The target is a TfoX C-terminal domain-containing protein from Bacilli, and the sequence here may be just one domain of it. The binder, a 118-residue nanobody, sits on a mostly helical site with neighboring loops.

Target sequence: MKISQMKNLGEVNEAKLNQVGIMNSESLIRLGTEQAFLKVRDLVDDGACMNFLLALEGAIQDVPKKEITSERKTALQAFYRQVCSEK

Starting nanobody: QVQLQESGGGLVQPGGSLRLSCAASGSTSSINPMGWYRQVPGKERELVATITRTGRTEFADSARGRFTISRGNAKNTVYLQMNNLKPEDTAVYYCWSLSTGPYSTETWGQGTQVTVSS

Here is the predicted structure of the unmutated complex.
Amino acid sequence: MKISQMKNLGEVNEAKLNQVGIMNSESLIRLGTEQAFLKVRDLVDDGACMNFLLALEGAIQDVPKKEITSERKTALQAFYRQVCSEK
Amino acid sequence: QVQLQESGGGLVQPGGSLRLSCAASGSTSSINPMGWYRQVPGKERELVATITRTGRTEFADSARGRFTISRGNAKNTVYLQMNNLKPEDTAVYYCWSLSTGPYSTETWGQGTQVTVSS
């Protein structure tokens, strides 16, 4: 389905993902949260934030961002700090 | 680590039905979504159907209306019911899952052959 039809993701997020070749839900899910975030940050939007990372994860899981488990959020926060400290 | 075990493939006549099963084992609490891909020799694996723990489904256009997908009570088993099978459905069918361990990772089963022929 279209990216903008997934939970947590709207047309702005869809446009950014489309610019890096991620055109639909299957492509996003296959690539995974961390790699999709990096592609968008590195090629389109170097200001991509933690909120976008959580939006990607919730979209893949089909849950609102608030329903992502604490364990998974902690892993994503560690990932985010690691990749953002490289700036 | 997650392992996927498929079953239910085989030979069937056109218009027939098959039910594929896939059981996940290992670190299964992190699995979401699960589904099925298929591969014809010389082509890339293509989506057949996926299902999330919440029950949201996606189908390839070729499968829509003929195939259904469901998850078992514990959400670690996925089933693909294939009806009105056609020769073009002949392929190796792979169970697939996305695991959200410390990093998102795909896992694939070994594949099960489905052959639709007179």

The site mixes the target's hydrophobic Ile29 and Ile60 with its charged Glu26, Arg30, Glu34, Asp62 and Arg72. Numbering is sequential along each chain, not by an antibody scheme. All structures and binding outcomes here are computed predictions rather than measurements.

## Step 1: Pro102Tyr and Tyr103Pro

With Pro102Tyr and Tyr103Pro in CDR3, predicted affinity falls far below that of the starting design, our initial running best. Binder Pro102 only grazes the target, whereas Tyr103 lies against target Glu34, Gln35 and Phe79 and hydrogen bonds to Gln35. The variant has no reliable pose, so its contacts can't tell us which swap is responsible.

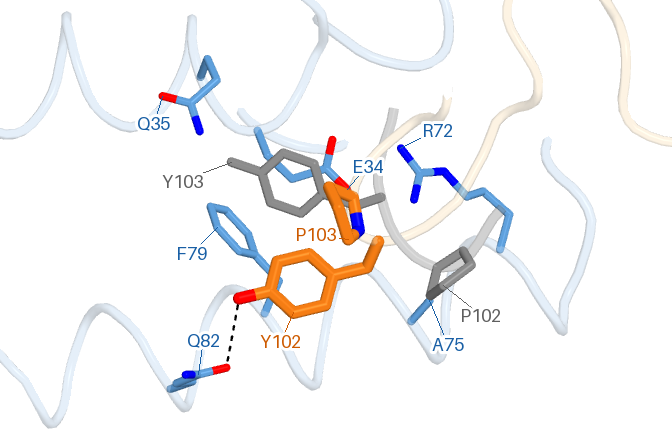
Pro102Tyr and Tyr103Pro near target Glu34, Gln35 and Phe79, with old side chains gray, new ones orange and target residues blue. Dashes in these pictures mark polar contacts in a single prediction; the discussion ignores those that don't recur across predictions.

## Step 2: Tyr103Ala

Should Tyr103Ala be made alone, recognition of the target is predicted to deteriorate sharply. Alanine lacks the ring and hydroxyl that meet the target around Gln35 and Phe79, and no dependable complex emerges. That suggests this CDR3 side chain matters in its own right.

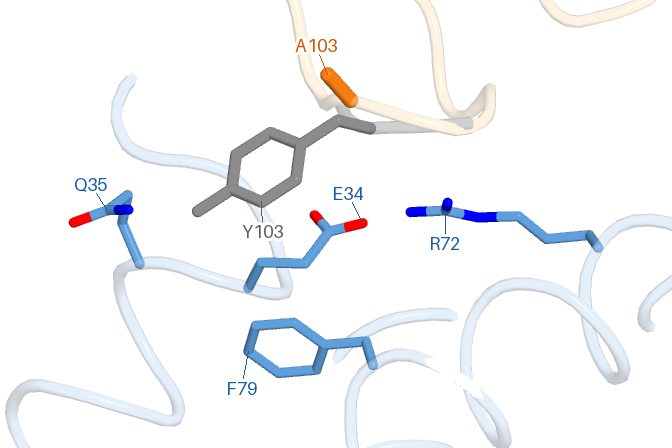
Tyr103Ala laid onto the earlier pose, beside target Glu34, Gln35 and Phe79.

## Step 3: Thr54Val and Tyr103Gln

The variant with Thr54Val in CDR2 and Tyr103Gln in CDR3 is predicted to perform far worse than the running best. Valine cannot make threonine's hydrogen bond to target Asp62, and glutamine removes the ring again. The pose is uncertain, and given step 2, the lost ring could be explanation enough.

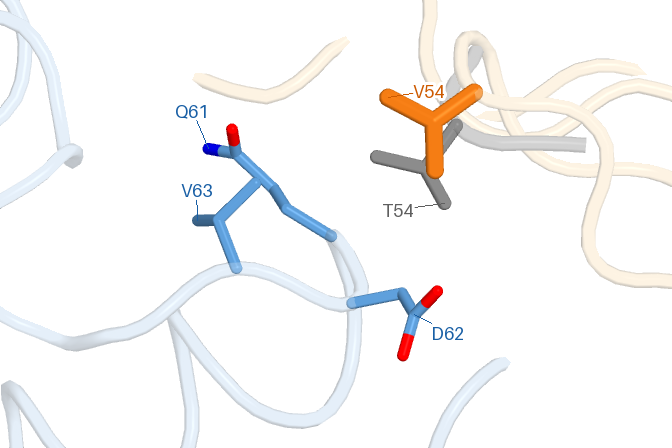
Thr54Val laid onto the earlier pose, near target Gln61, Asp62 and Val63.

## Step 4: Thr52Tyr

If Thr52Tyr is made in CDR2, the nanobody is expected to bind better. Threonine rests only against target Asp62, while tyrosine also reaches target Ile29, and covering that hydrophobic side chain plausibly supplies the gain. Elsewhere, binder Asn32 adds hydrogen bonding to target Gln61, though binder Glu58 loses its bond to target Ser25. The swap carries forward.

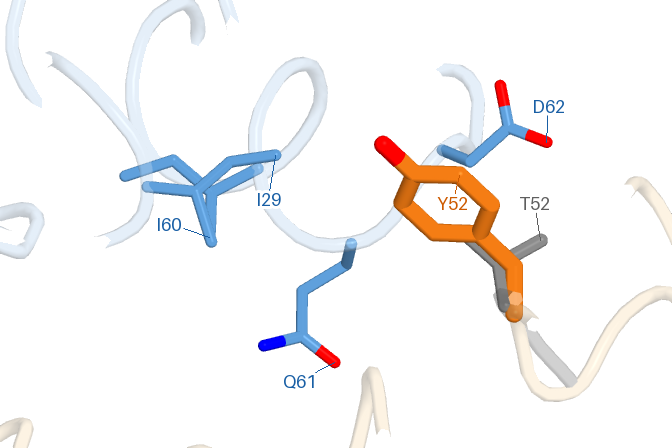
Thr52Tyr with target Ile29, Ile60 and Asp62.

## Step 5: Leu98His and Gly101Leu

If Leu98His and Gly101Leu are introduced into CDR3, predicted binding improves. Leucine at 98 only brushes target Ile29 and Ile60, whereas histidine settles against both. Glycine at 101 has no lasting contact, but leucine there lies along target Glu71 and Arg72. Either could help by burying more surface, and both join the running best, even as binder Tyr103 loses its packing against target Glu34.

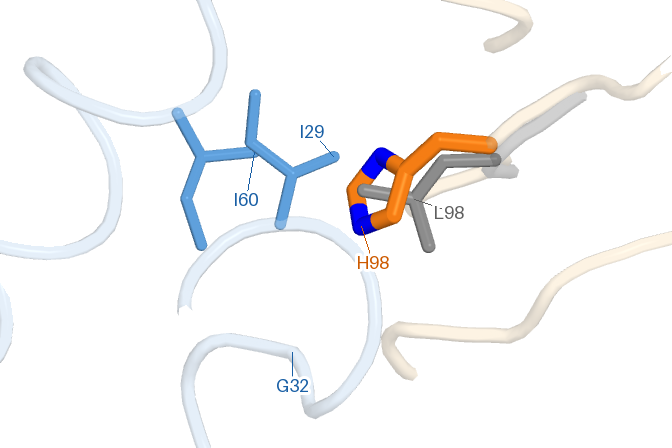
Leu98His with target Ile29, Gly32 and Ile60.

## Step 6: Tyr52Arg and Tyr103Lys

Following Tyr52Arg in CDR2 and Tyr103Lys in CDR3, modelled binding is far worse than for the running best. Arginine still touches target Ile29 and Asp62 and adds hydrogen bonds to the backbone of target Ala59 and Ile60. Lysine, like the tyrosine it replaces, hardly meets the target. However, binder His98 comes off both target isoleucines, so lost hydrophobic contact may outweigh the new bonds.

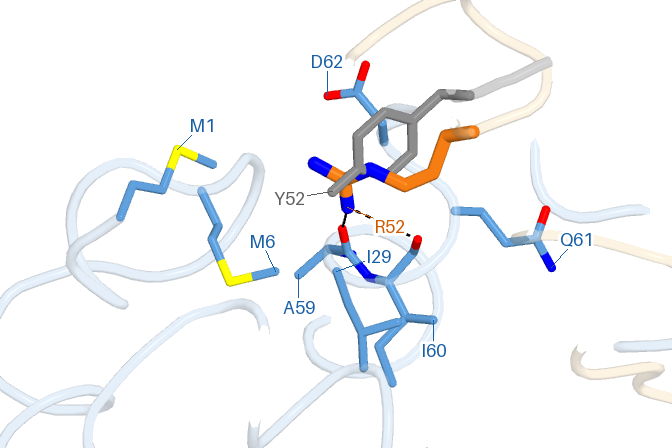
Tyr52Arg with target Ile29, Ala59, Ile60 and Asp62.

## Step 7: Pro33Lys and Tyr103Trp

With Pro33Lys in CDR1 and Tyr103Trp in CDR3, predicted affinity drops steeply, leaving no trustworthy pose. Binder Pro33 sits on target Ile29, probably a poor place for a long, charged side chain. Tryptophan stays aromatic but may be too bulky for the loop. The effects can't be separated.

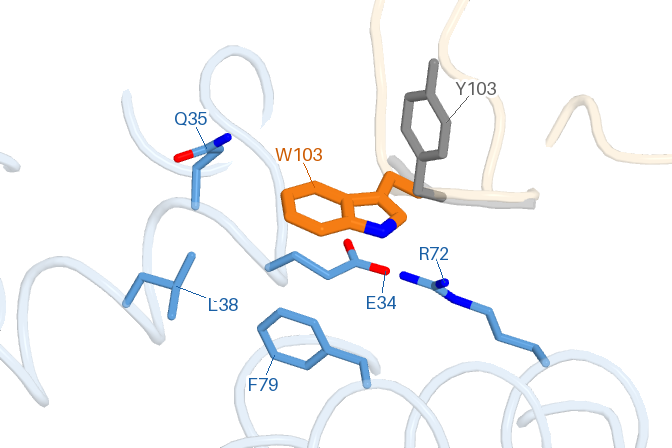
Tyr103Trp near target Glu34, Gln35, Arg72 and Phe79.

## Step 8: Tyr103Pro and Glu106Met

Should Tyr103Pro and Glu106Met be made in CDR3, recognition is expected to deteriorate badly. Methionine still touches target Arg30 but cannot keep glutamate's salt bridge to it. Proline makes no persistent contact, and binder Leu101 leaves target Glu71 and Arg72. Both the missing charge pair and a distorted loop are plausible causes.

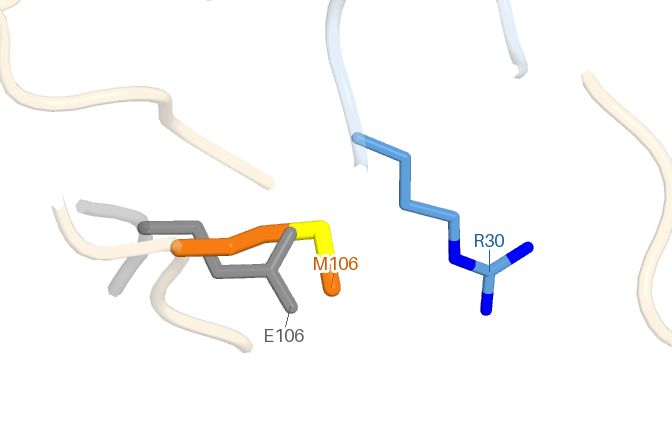
Glu106Met beside target Arg30.

## Step 9: Tyr52Phe

Against the target, the Tyr52Phe variant is predicted to perform on par with the running best. Phenylalanine keeps the CDR2 contacts with target Ile29 and Asp62, suggesting that the ring does the work and the hydroxyl is dispensable. Tyrosine stays.

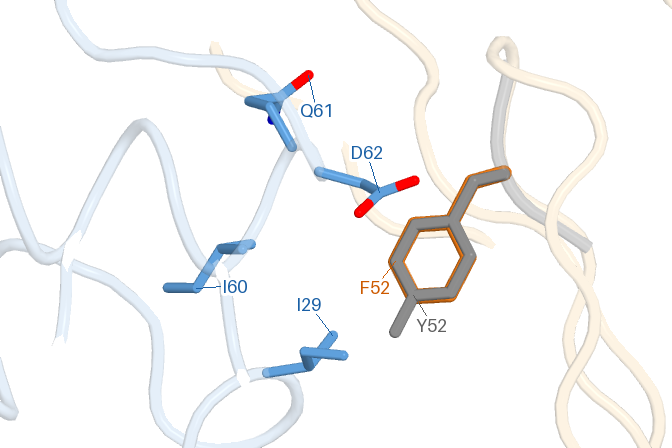
Tyr52Phe with target Ile29, Ile60 and Asp62.

## Step 10: His98Tyr and Ser104Asp

If His98Tyr and Ser104Asp are made in CDR3, the nanobody is predicted to bind far worse. Binder Ser104 nestles against target Gly32 and hydrogen bonds with target Glu34, Arg72 and the Thr33 backbone. Aspartate would bring a negative charge next to that glutamate, while tyrosine might crowd histidine's spot on the target isoleucines. Without a credible pose, both remain guesses.

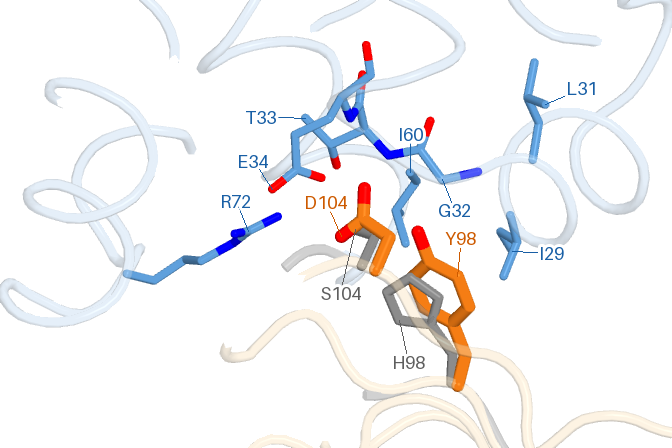
His98Tyr and Ser104Asp laid onto the earlier pose, near target Ile29, Glu34, Ile60 and Arg72.

## Step 11: Asn32Asp and Pro33Trp

If Asn32Asp and Pro33Trp go into CDR1, computed binding weakens greatly. Binder Asn32 hydrogen bonds to target Gln61, including its backbone, and aspartate lacks the amide donor. Tryptophan may not fit where compact proline meets target Ile29. The variant can't be placed reliably enough to check either idea.

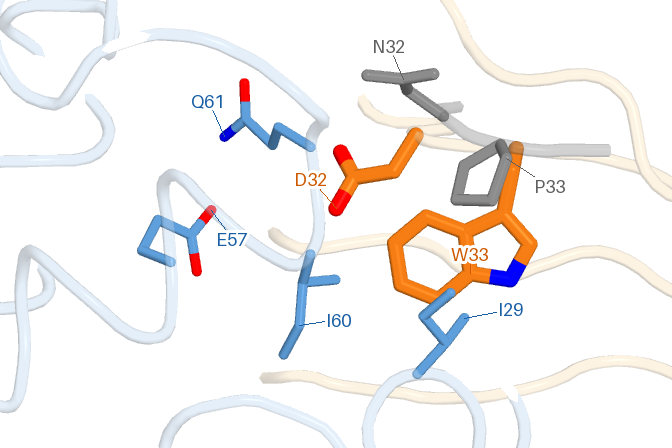
Asn32Asp and Pro33Trp near target Ile29, Ile60 and Gln61.

## Step 12: Ser104Asn

Following Ser104Asn in CDR3, the target is predicted to be bound less well than by the running best. Asparagine still touches target Gly32 and bonds to target Arg72, but the hydrogen bonds with target Thr33 and Glu34 disappear. Being polar is apparently not enough, as this network seems to need serine's short reach.

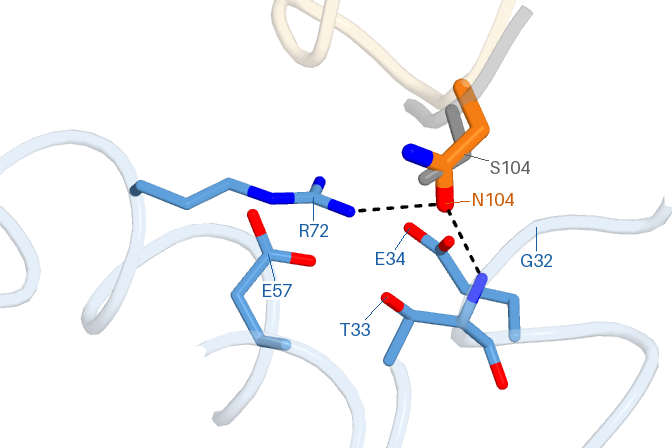
Ser104Asn with target Gly32, Thr33, Glu34 and Arg72.

## Step 13: Asn32Val and Ser104Tyr

With Asn32Val in CDR1 and Ser104Tyr in CDR3, predicted affinity is much lower, and no convincing complex forms. Valine gives up the amide facing target Gln61. Tyrosine is probably too large for serine's niche by target Gly32 and Glu34, which would fit step 12, though neither swap is isolated.

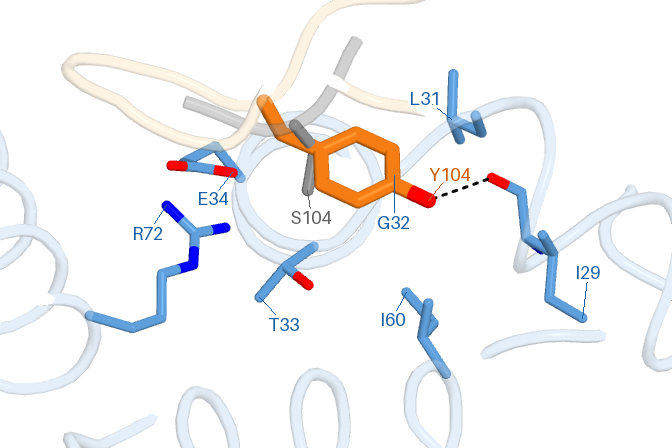
Ser104Tyr near target Gly32, Thr33, Glu34 and Arg72.

## Step 14: Thr100Val and Tyr103Phe

Should Thr100Val and Tyr103Phe be made in CDR3, predicted recognition continues about unaltered, and neither is kept. Valine preserves threonine's packing and backbone hydrogen bond with target Arg72, neither of which needs a hydroxyl. Phenylalanine skims target Glu34 and Arg72 just as tyrosine does. Such light contact doesn't explain why the other variants at 103 fare so poorly, but perhaps a ring of this size supports the loop's shape.

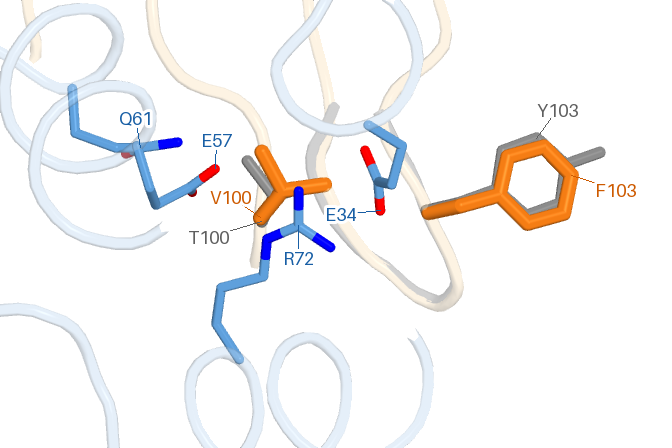
Thr100Val and Tyr103Phe with target Glu34 and Arg72.

## Step 15: Pro33Val and Pro102Tyr

The variant with Pro33Val in CDR1 and Pro102Tyr in CDR3 is predicted to perform worse than the running best. Valine still meets target Ile29, and position 102 goes from glancing contact to a backbone hydrogen bond with target Arg72. But binder Thr100 loses its own bond to that arginine, binder Leu101 leaves target Glu71, and binder Asn32 releases the target Gln61 backbone. Removing the prolines may loosen the loops.

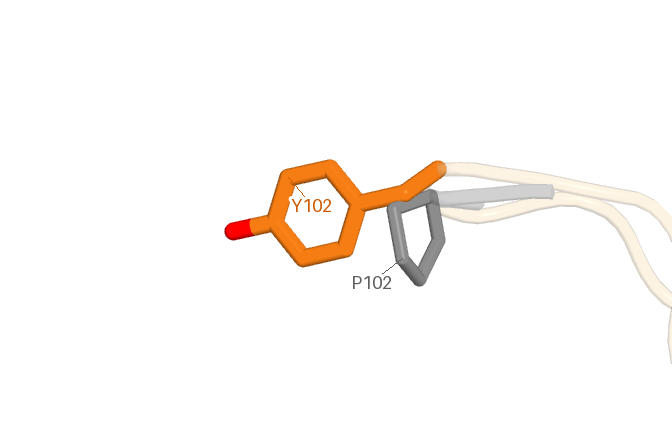
Pro102Tyr, with no target residue near enough to draw.

## Step 16: Asn32Gly and Leu101Phe

If Asn32Gly in CDR1 and Leu101Phe in CDR3 are made, the nanobody is expected to bind about equally well. Glycine forfeits the hydrogen bonds to target Gln61, while binder Pro33 and Tyr52 now reach target Ile60. Phenylalanine keeps target Glu71 but trades Arg72 for Ala75, and binder Thr100 also stops packing against that arginine. Gains and losses seem to cancel, and the running best stands.

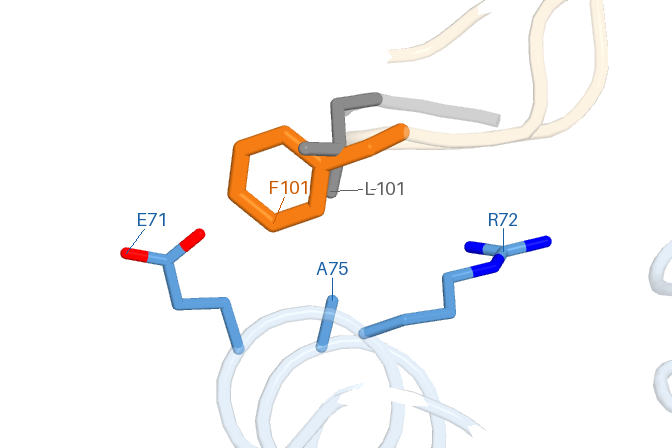
Leu101Phe with target Glu71, Arg72 and Ala75.

## Step 17: Arg56Pro

If Arg56Pro is introduced into CDR2, modelled binding weakens. Arginine lies against target Asp62 and forms a salt bridge with it, whereas proline scarcely reaches it. The bridge appears to be worth more than any repulsion from nearby target Lys7, although proline could also strain the loop.

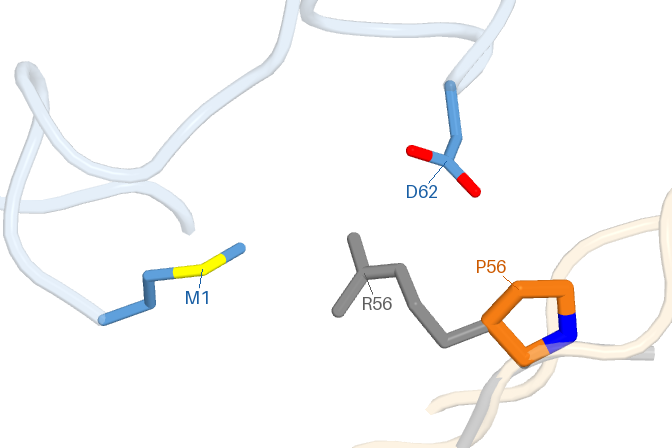
Arg56Pro with target Met1 and Asp62.

## Step 18: Asn32Gly and Thr100Ser

Following Asn32Gly in CDR1 and Thr100Ser in CDR3, the target is predicted to be bound better than by the running best, and both swaps are kept. The bonds from position 32 to target Gln61 again vanish, while binder Pro33 and Tyr52 reach target Ile60 and binder Thr54 settles against target Asp62. Serine retains the packing and backbone bond with target Arg72. Closer packing may pay off here because, unlike in step 16, the contacts with that arginine survive, but neither swap is tested alone.

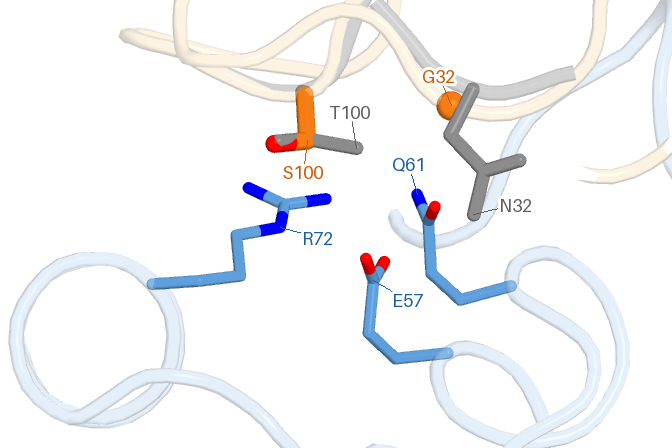
Asn32Gly and Thr100Ser with target Glu57, Gln61 and Arg72.

## What this target wants

The overall best is the step 18 design, carrying Asn32Gly, Thr52Tyr, Leu98His, Thr100Ser and Gly101Leu. It is predicted to bind far better than the start, with a confidently modelled interface.

Final nanobody: QVQLQESGGGLVQPGGSLRLSCAASGSTSSIGPMGWYRQVPGKERELVATIYRTGRTEFADSARGRFTISRGNAKNTVYLQMNNLKPEDTAVYYCWSHSSLPYSTETWGQGTQVTVSS

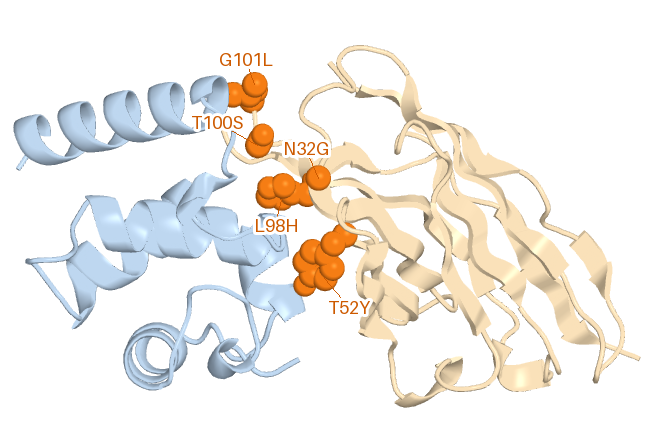
The final complex, with the target pale blue, the binder pale orange and side chains that differ from the start as orange spheres.

The predictions favor covering target Ile29 and Ile60 with a tyrosine or phenylalanine at binder position 52, alongside Pro33 and His98. Binder Leu101 against target Glu71 and Arg72, and small residues at 32 and 100, are favored too, though only as parts of paired swaps. Binder Tyr37, Leu47, Glu58, Trp96 and Trp108 also line the interface but go untested.

Around that patch, the predictions favor short, hydrogen-bonding Ser104 by target Glu34, and positive Arg56 opposite target Asp62. Less directly, they support binder Thr54 on that same aspartate and negative Glu106 opposite target Arg30. Position 103 does best with tyrosine or phenylalanine, however little it touches. The swaps to avoid, on this evidence, are those that remove that ring, enlarge position 104, break the salt bridges, or bring charge onto the target's isoleucines.